The target is a ubiquitin-like domain-containing protein from Coriobacteriaceae.

Target sequence: MAKVMFDVLLPSTGRHYDFWVPEDMPMQQVSQLVAEAMQVAEPDYYEAAPDAALMYVPTGEIQEPSATAAEIGFTDGDAFVLV

Starting nanobody, numbered sequentially along the chain: QVQLQESGGGLVQAGGSLRLSCAASGNPISIRTVGWYRQAPGKEREFVAAIFSYDVILYADSVKGRFTISRDNAKNTVYLQMNSLKPEDTAVYYCASGKEKYWGQGTQVTVSS

Backbone model:
């Protein structure tokens, strides 16, 4: 399964995390898996919520739920904030 | 129940490589998520890398570009390939599964100058 790497900022830690996610997965599912993974990795600083989202830094926008990284054209190192 | 066994630790010179293994047995759902953590003397345990459902992978910033996590589903084994090792990587490395409910015994990694 082809993957793309997102550079994800977690505001509560101020740190960046590299997430390798399937490029053909709907962004809504990507956001939920990233949130759940971040809660596992940083349980003292993050609690996953059903409305967690990845905000794309260059545009400040959250992606269409059904769109994939491949369809949008995200590439390795694209920057997001986990909100 | 879940059992985890780390192996592959040792002494290596700076710039060298090691591959750690985490052999897992038990509930298949509980061993689907496996993470690596490390603890140096006098420091808190810190997250290193993890592999999740759909092989979603997460790395801590301190190891990106140097460490690679992978999984062999046939052997129920997760690997941590550690390249370009630095003295700061010296720690006991633990694997954990089941959202950190189950932990291995740890394996010592020592990186000398």
């Amino acid at each position: 399964m082809a993957k793309v790497m997102f550079d994800v900022l977690l505001p509560s830690t101020g740190r960046h995390y590299d997430f390798w996610v399937p490029e053909d997965m709907p962004m809504q599912q990507v956001s939920q898996l990233v949130a759940e993974a971040m809660q596992v990795a940083e349980p003292d600083y993050y609690e996953a919520a059903p409305d967690a989202a990845l905000m794309y830094v260059p545009t400040g926008e959250i992606q269409e739920p059904s769109a994939t990284a491949a369809e949008i054209g995200f590439t390795d190192g694209d920057a997001f904030v986990l909100v | 129940q879940v059992q985890l066994q780390e192996s592959g630790g040792g002494l290596v010179q700076a710039g060298g490589s090691l591959r750690l293994s985490c052999a897992a047995s038990g509930n298949p759902i509980s061993i689907r998520t496996v993470g690596w953590y490390r603890q140096a003397p006098g420091k808190e345990r810190e997250f290193v890398a993890a592999i999740f459902s759909y092989d979603v992978i997460l790395y801590a910033d301190s190891v990106k570009g140097r460490f690679t996590i992978s999984r062999d589903n046939a052997k129920n084994t997760v690997y941590l390939q550690m390249n370009s090792l630095k003295p700061e990587d010296t720690a006991v490395y633990y694997c954990a599964s089941g959202k950190e409910k189950y932990w291995g015994q740890g394996t010592q990694v020592t990186v000398s100058s």

Every structure and every verdict on binding here comes from computation, with nothing measured in an experiment.

The first trial makes the CDR2 swaps Y54->K + I57->V. Y54 rests on target M25 and L33, while I57 lies against target W20 and shares a backbone hydrogen bond with it. The pair is computed to be unfavorable, and the starting nanobody remains the working design. No reliable bound structure emerges, so any explanation is tentative, but lysine's charge may suit that nonpolar patch poorly.

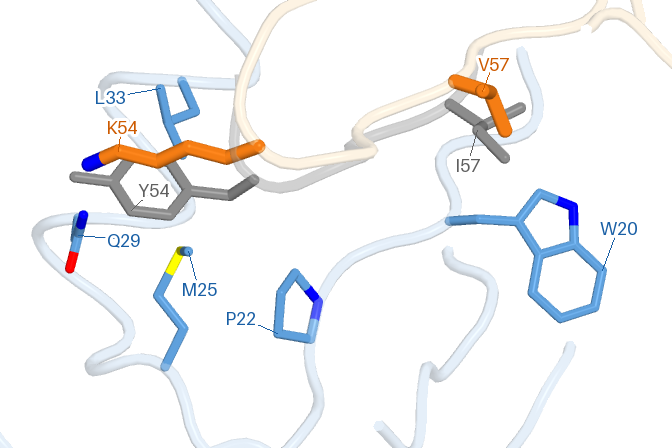
Y54->K + I57->V near target W20, M25 and L33, with old side chains gray, new ones orange and target residues blue. Here and below, any dashes link polar atoms that lie close in one sampled model; a bond that most other predictions lack is treated as absent in the text.

Next comes Y54->F + Y59->R. Y54 contacts target M25 and L33, and Y59 lies on target D18 and W20, bonding backbone to backbone with D18. The computed result is essentially neutral, so neither swap is kept. F54 preserves its contacts, suggesting that the hydroxyl is dispensable. R59 trades W20 packing for a salt bridge to D18, and these effects may cancel.

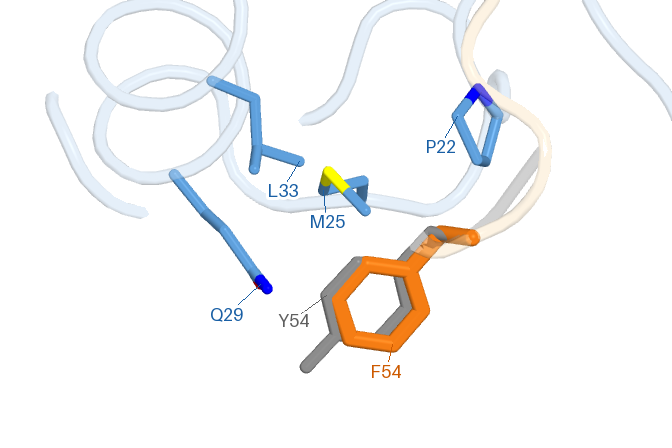
Y54->F beside target P22, M25, Q29 and L33.

I57->L + E100->N changes the residue on target W20 and a CDR3 glutamate that only grazes target V40 and P43. This is computed to be strongly favorable and becomes the working design. L57 retains the packing and backbone bond, while N100 hydrogen-bonds to the backbone of target V40. Leucine may fit the tryptophan better, and losing a negative charge may help against an acidic target, but the contributions cannot be separated.

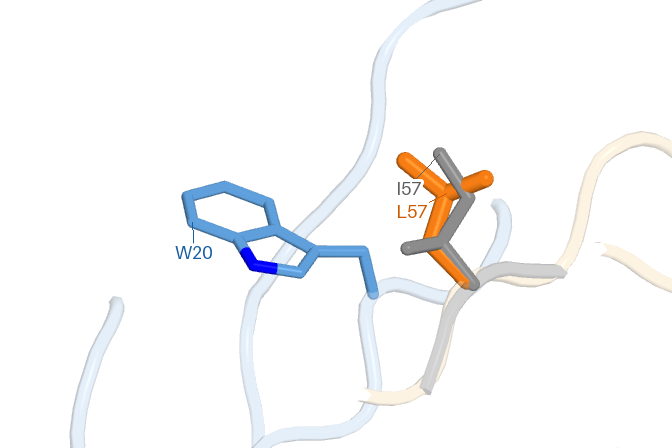
I57->L beside target W20.

In F52->Y + Y54->T, both old rings lean on the target helix, F52 at A37 and V40, Y54 at L33 and the nearby loop residue M25. The outcome is computed to be very unfavorable, and both swaps are dropped. Y52 hydrogen-bonds to the backbone of A37 but leaves V40, and T54 no longer reaches M25. The new bond probably cannot repay the lost nonpolar contact.

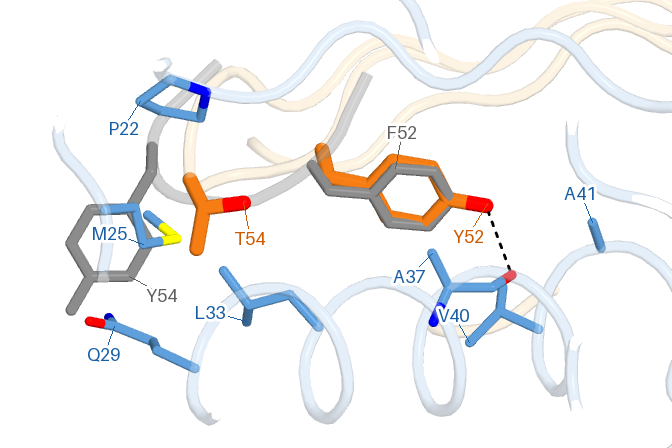
F52->Y + Y54->T with target M25, L33, A37 and V40.

D55->Y + L57->K replaces an aspartate that brushes target K3 and W20, along with the leucine lying on W20. Computed to be highly unfavorable, the pair is set aside. The prediction settles on no dependable binding arrangement, leaving open whether the bulk at 55 or the charge at 57 matters more.

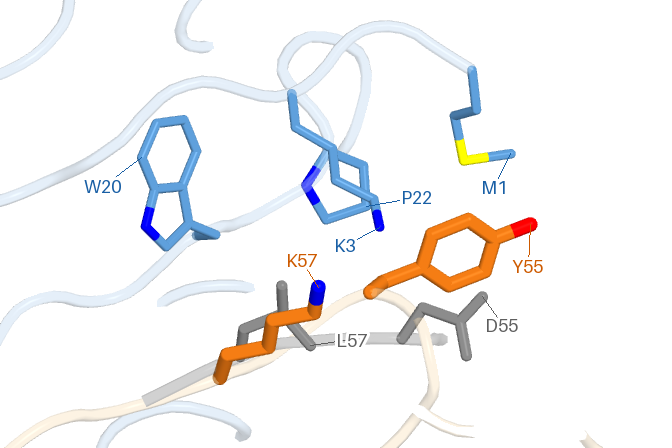
D55->Y + L57->K near target K3 and W20.

T33->I + L57->V alters a CDR1 threonine with no consistent target contact and, again, the partner of target W20. A large unfavorable change is computed, so the working design stands. I33 only skims target V40, and V57 keeps both packing and backbone bond. The contacts do not explain the loss, though shorter valine may cover the tryptophan less well.

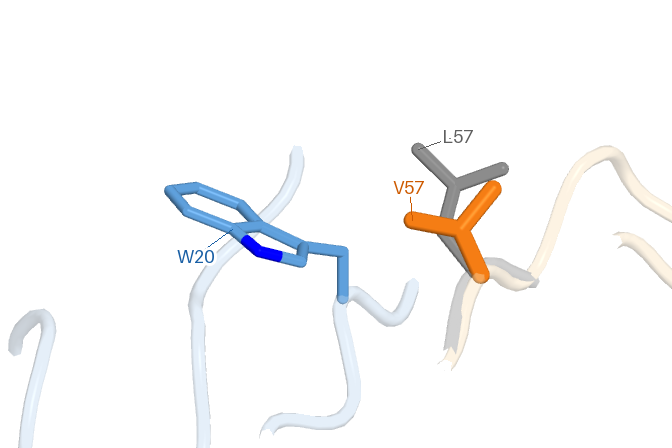
L57->V beside target W20.

The single swap L58->A shortens a side chain that presses on target Y17 and F19. It is computed to be strongly favorable and joins the working design. A58 still touches F19, and the nanobody's framework residue F47 now packs against Y17. Leucine was probably too bulky here, and trimming it may let the neighboring surfaces settle together.

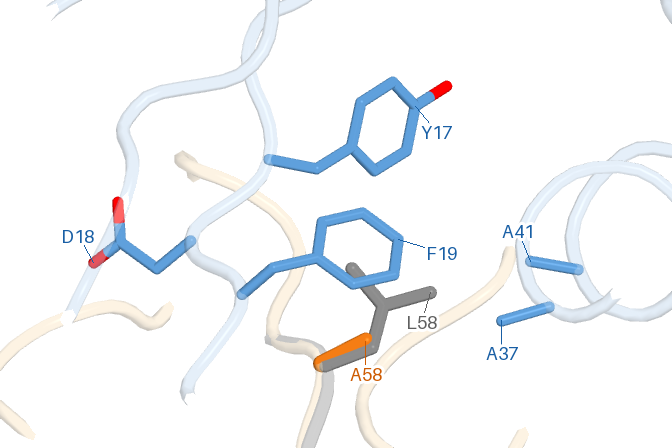
L58->A among target Y17, D18, F19, A37 and A41.

A58->V then enlarges that alanine, which sits on target F19. The computed effect is negligible, and alanine stays. V58 touches the same ring, so the site appears to have room for a compact branched side chain without rewarding it.

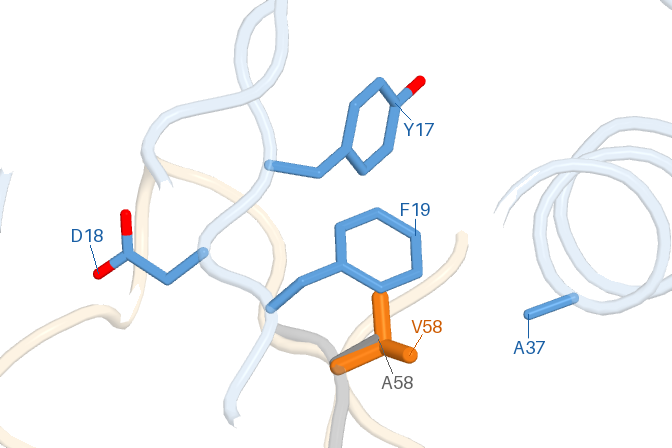
A58->V with target Y17, D18, F19 and A37.

Y54->L + Y59->N removes the ring on target M25 and L33 and the ring on target D18 and W20. Together they are computed to be unfavorable and are not adopted. L54 makes only glancing contacts. N59 keeps the backbone bond and adds a hydrogen bond to D18, but loses W20. Reduced packing at either position could account for the decline.

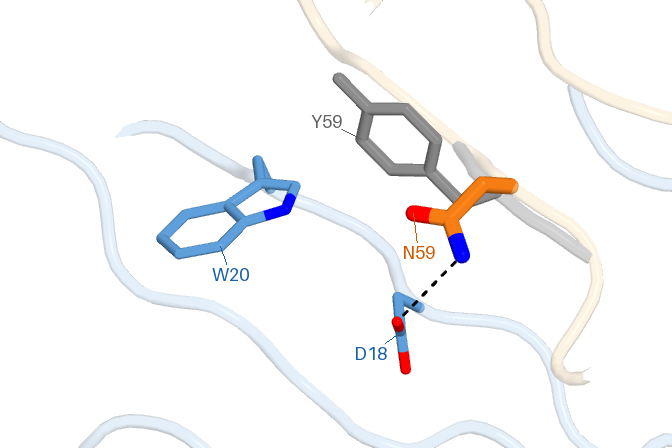
Y59->N beside target D18 and W20.

K99->F changes a CDR3 lysine that lies against target V40. This swap is computed to be unfavorable, so lysine remains. F99 touches the same valine and finds no new partner. The contacts offer no clear cause, although a positive charge may be useful near this acidic target.

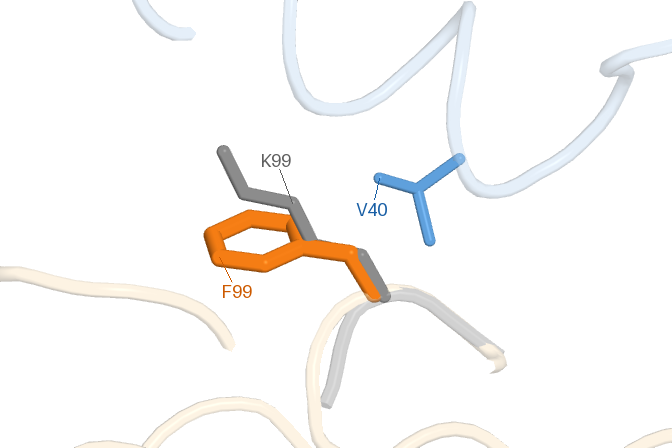
K99->F beside target V40.

With D55->L, the aspartate at the fringe of target K3 and W20 turns nonpolar. The computed effect is sharply unfavorable, and the swap is discarded. L55 packs on target M1 and the nanobody's V56 gains target F19 and L33, but Y54 loses both M25 and L33. Aspartate may therefore support a loop shape that holds Y54 in place.

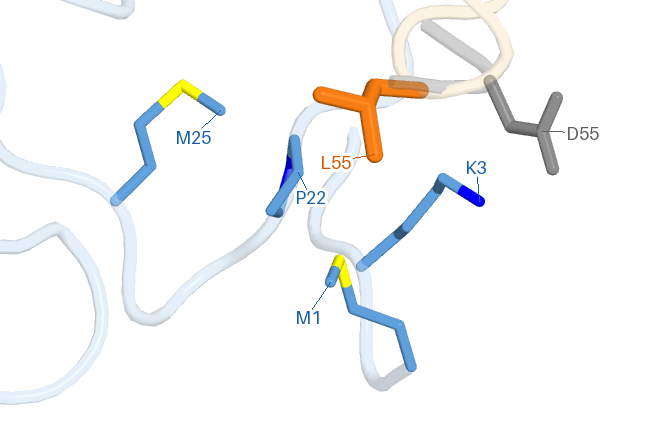
D55->L near target M1, K3, P22 and M25.

Y54->Q + V56->F replaces the ring on target M25 and L33 and a valine that lightly touches target F19 through P22 and L33. The combination is computed to be very unfavorable, leaving the working design unchanged. F56 packs against target F19, V21, P22, L33 and V34, while Q54 hardly engages. More contact need not mean a better fit: the new ring may crowd the site, or losing the old one may dominate.

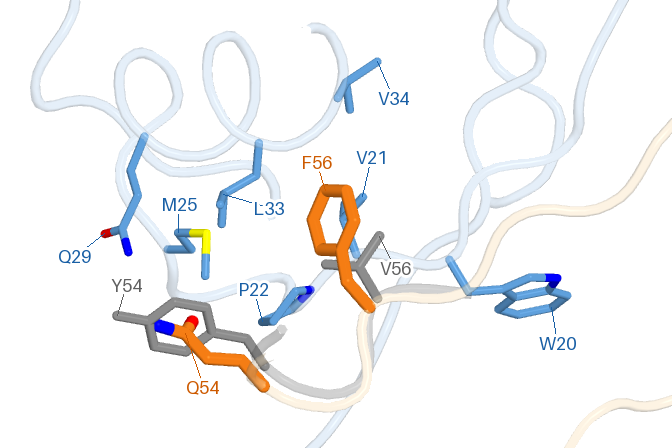
Y54->Q + V56->F with target V21, P22, M25, L33 and V34.

F52->L + S53->Q changes the ring on target A37 and V40 and a serine without a stable target contact. This pair is computed to be favorable and is carried forward. L52 lies on target E36 and A37, Q53 grazes target L33, and the nanobody's V56 now packs on L33. Its K99 and D61 lose contact with target V40 and H16, respectively. CDR2 may sit more snugly on the helix, though neither swap is tested alone.

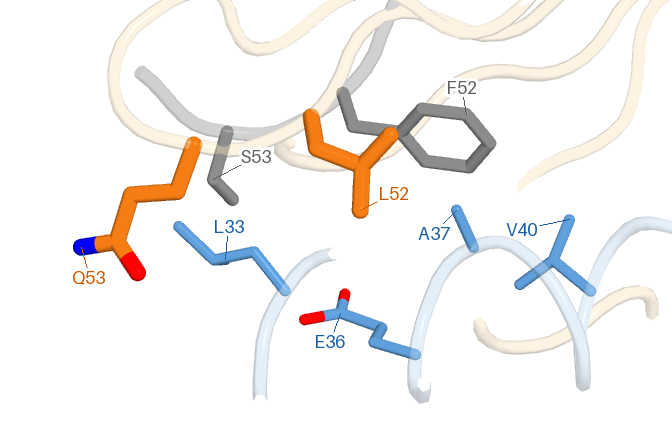
F52->L + S53->Q with target L33, E36, A37 and V40.

D55->Y is now tried alone, at a position whose backbone hydrogen-bonds to target K3. It is computed to be unfavorable, and aspartate is retained. The bond survives, but the nanobody's Y59 stops packing on target D18. As with leucine, a larger neutral residue may disturb the loop or forfeit an attraction to K3.

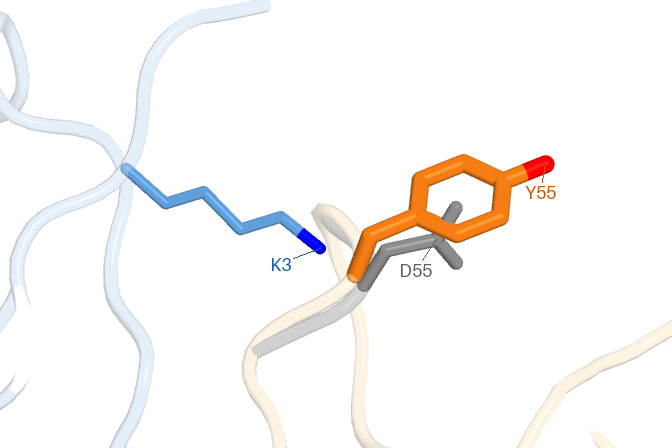
D55->Y beside target K3.

L52->Y + A58->S adds hydroxyl groups where leucine meets target E36 and A37 and alanine meets target F19. The computed outcome is heavily unfavorable, and neither is kept. Y52 holds only A37, while S58 stays on F19. The nanobody's K64 gains a salt bridge to target D18 and K99 regains target V40, but D55 loses target K3 and V56 loses target L33. Bulk at 52 or polarity at 58 may be shifting CDR2.

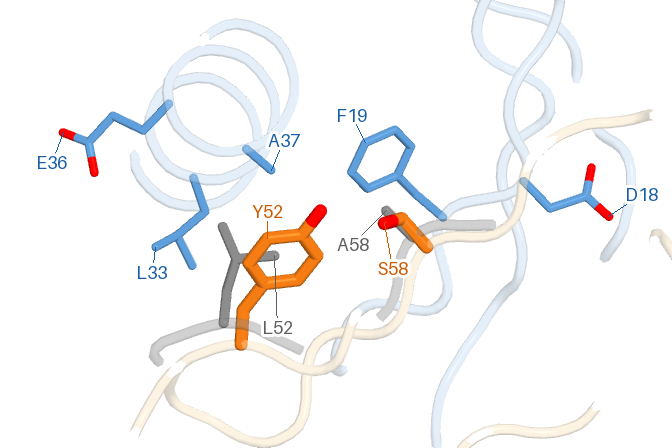
L52->Y + A58->S with target F19, L33, E36 and A37.

L57->Q + A58->H places polar side chains at the positions touching target W20 and F19. This too is computed to be strongly unfavorable and is rejected. No credible complex is predicted. Glutamine may be a poor partner for the tryptophan, and histidine may overfill a site where leucine already seems too large.

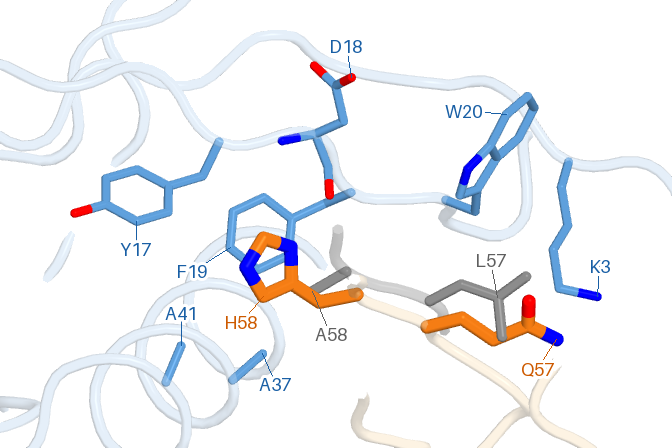
L57->Q + A58->H near target Y17, D18, F19 and W20.

The best design overall carries F52->L + S53->Q + I57->L + L58->A + E100->N. Its interface is predicted with confidence, and its computed binding is far more favorable than that of the starting nanobody.

Final sequence: QVQLQESGGGLVQAGGSLRLSCAASGNPISIRTVGWYRQAPGKEREFVAAILQYDVLAYADSVKGRFTISRDNAKNTVYLQMNSLKPEDTAVYYCASGKNKYWGQGTQVTVSS

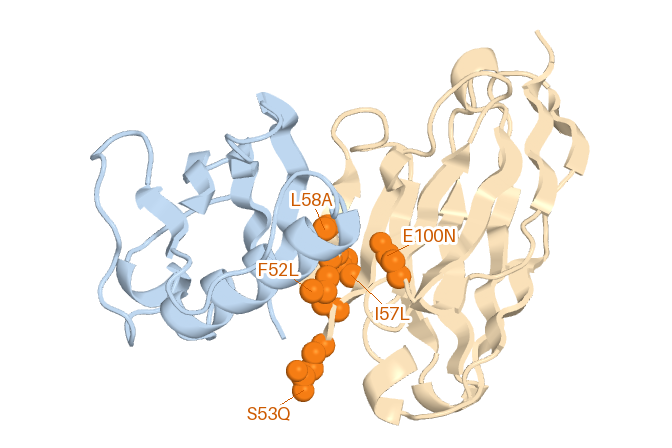
The final complex, with the target pale blue, the nanobody pale orange and side chains that differ from the start as orange spheres.

Against this target, the predictions favor a CDR2 that pairs with the exposed strand, through backbone bonds from nanobody positions 57 and 59 to target W20 and D18. The preferred side chains are leucine at 57 over W20, alanine or valine at 58 against F19, and tyrosine at 59, where arginine also seems tolerated. Framework F47 covers target Y17 and A41 alongside.

On the target helix, they favor leucine at nanobody position 52 against E36 and A37, selected together with Q53, an aromatic ring at 54 spanning L33 and nearby M25, and valine retained at 56. Nanobody N100 and Y37 hydrogen-bond to the backbone of target V40, and T33 to target E36. Aspartate at 55 and lysine at 99 are preferred to the hydrophobic replacements tried.

The predictions argue against bulk at 58 and large neutral residues at 55. Less firmly, because these come only from paired swaps, they disfavor tyrosine at 52, nonaromatic residues at 54, and valine or polar residues at 57.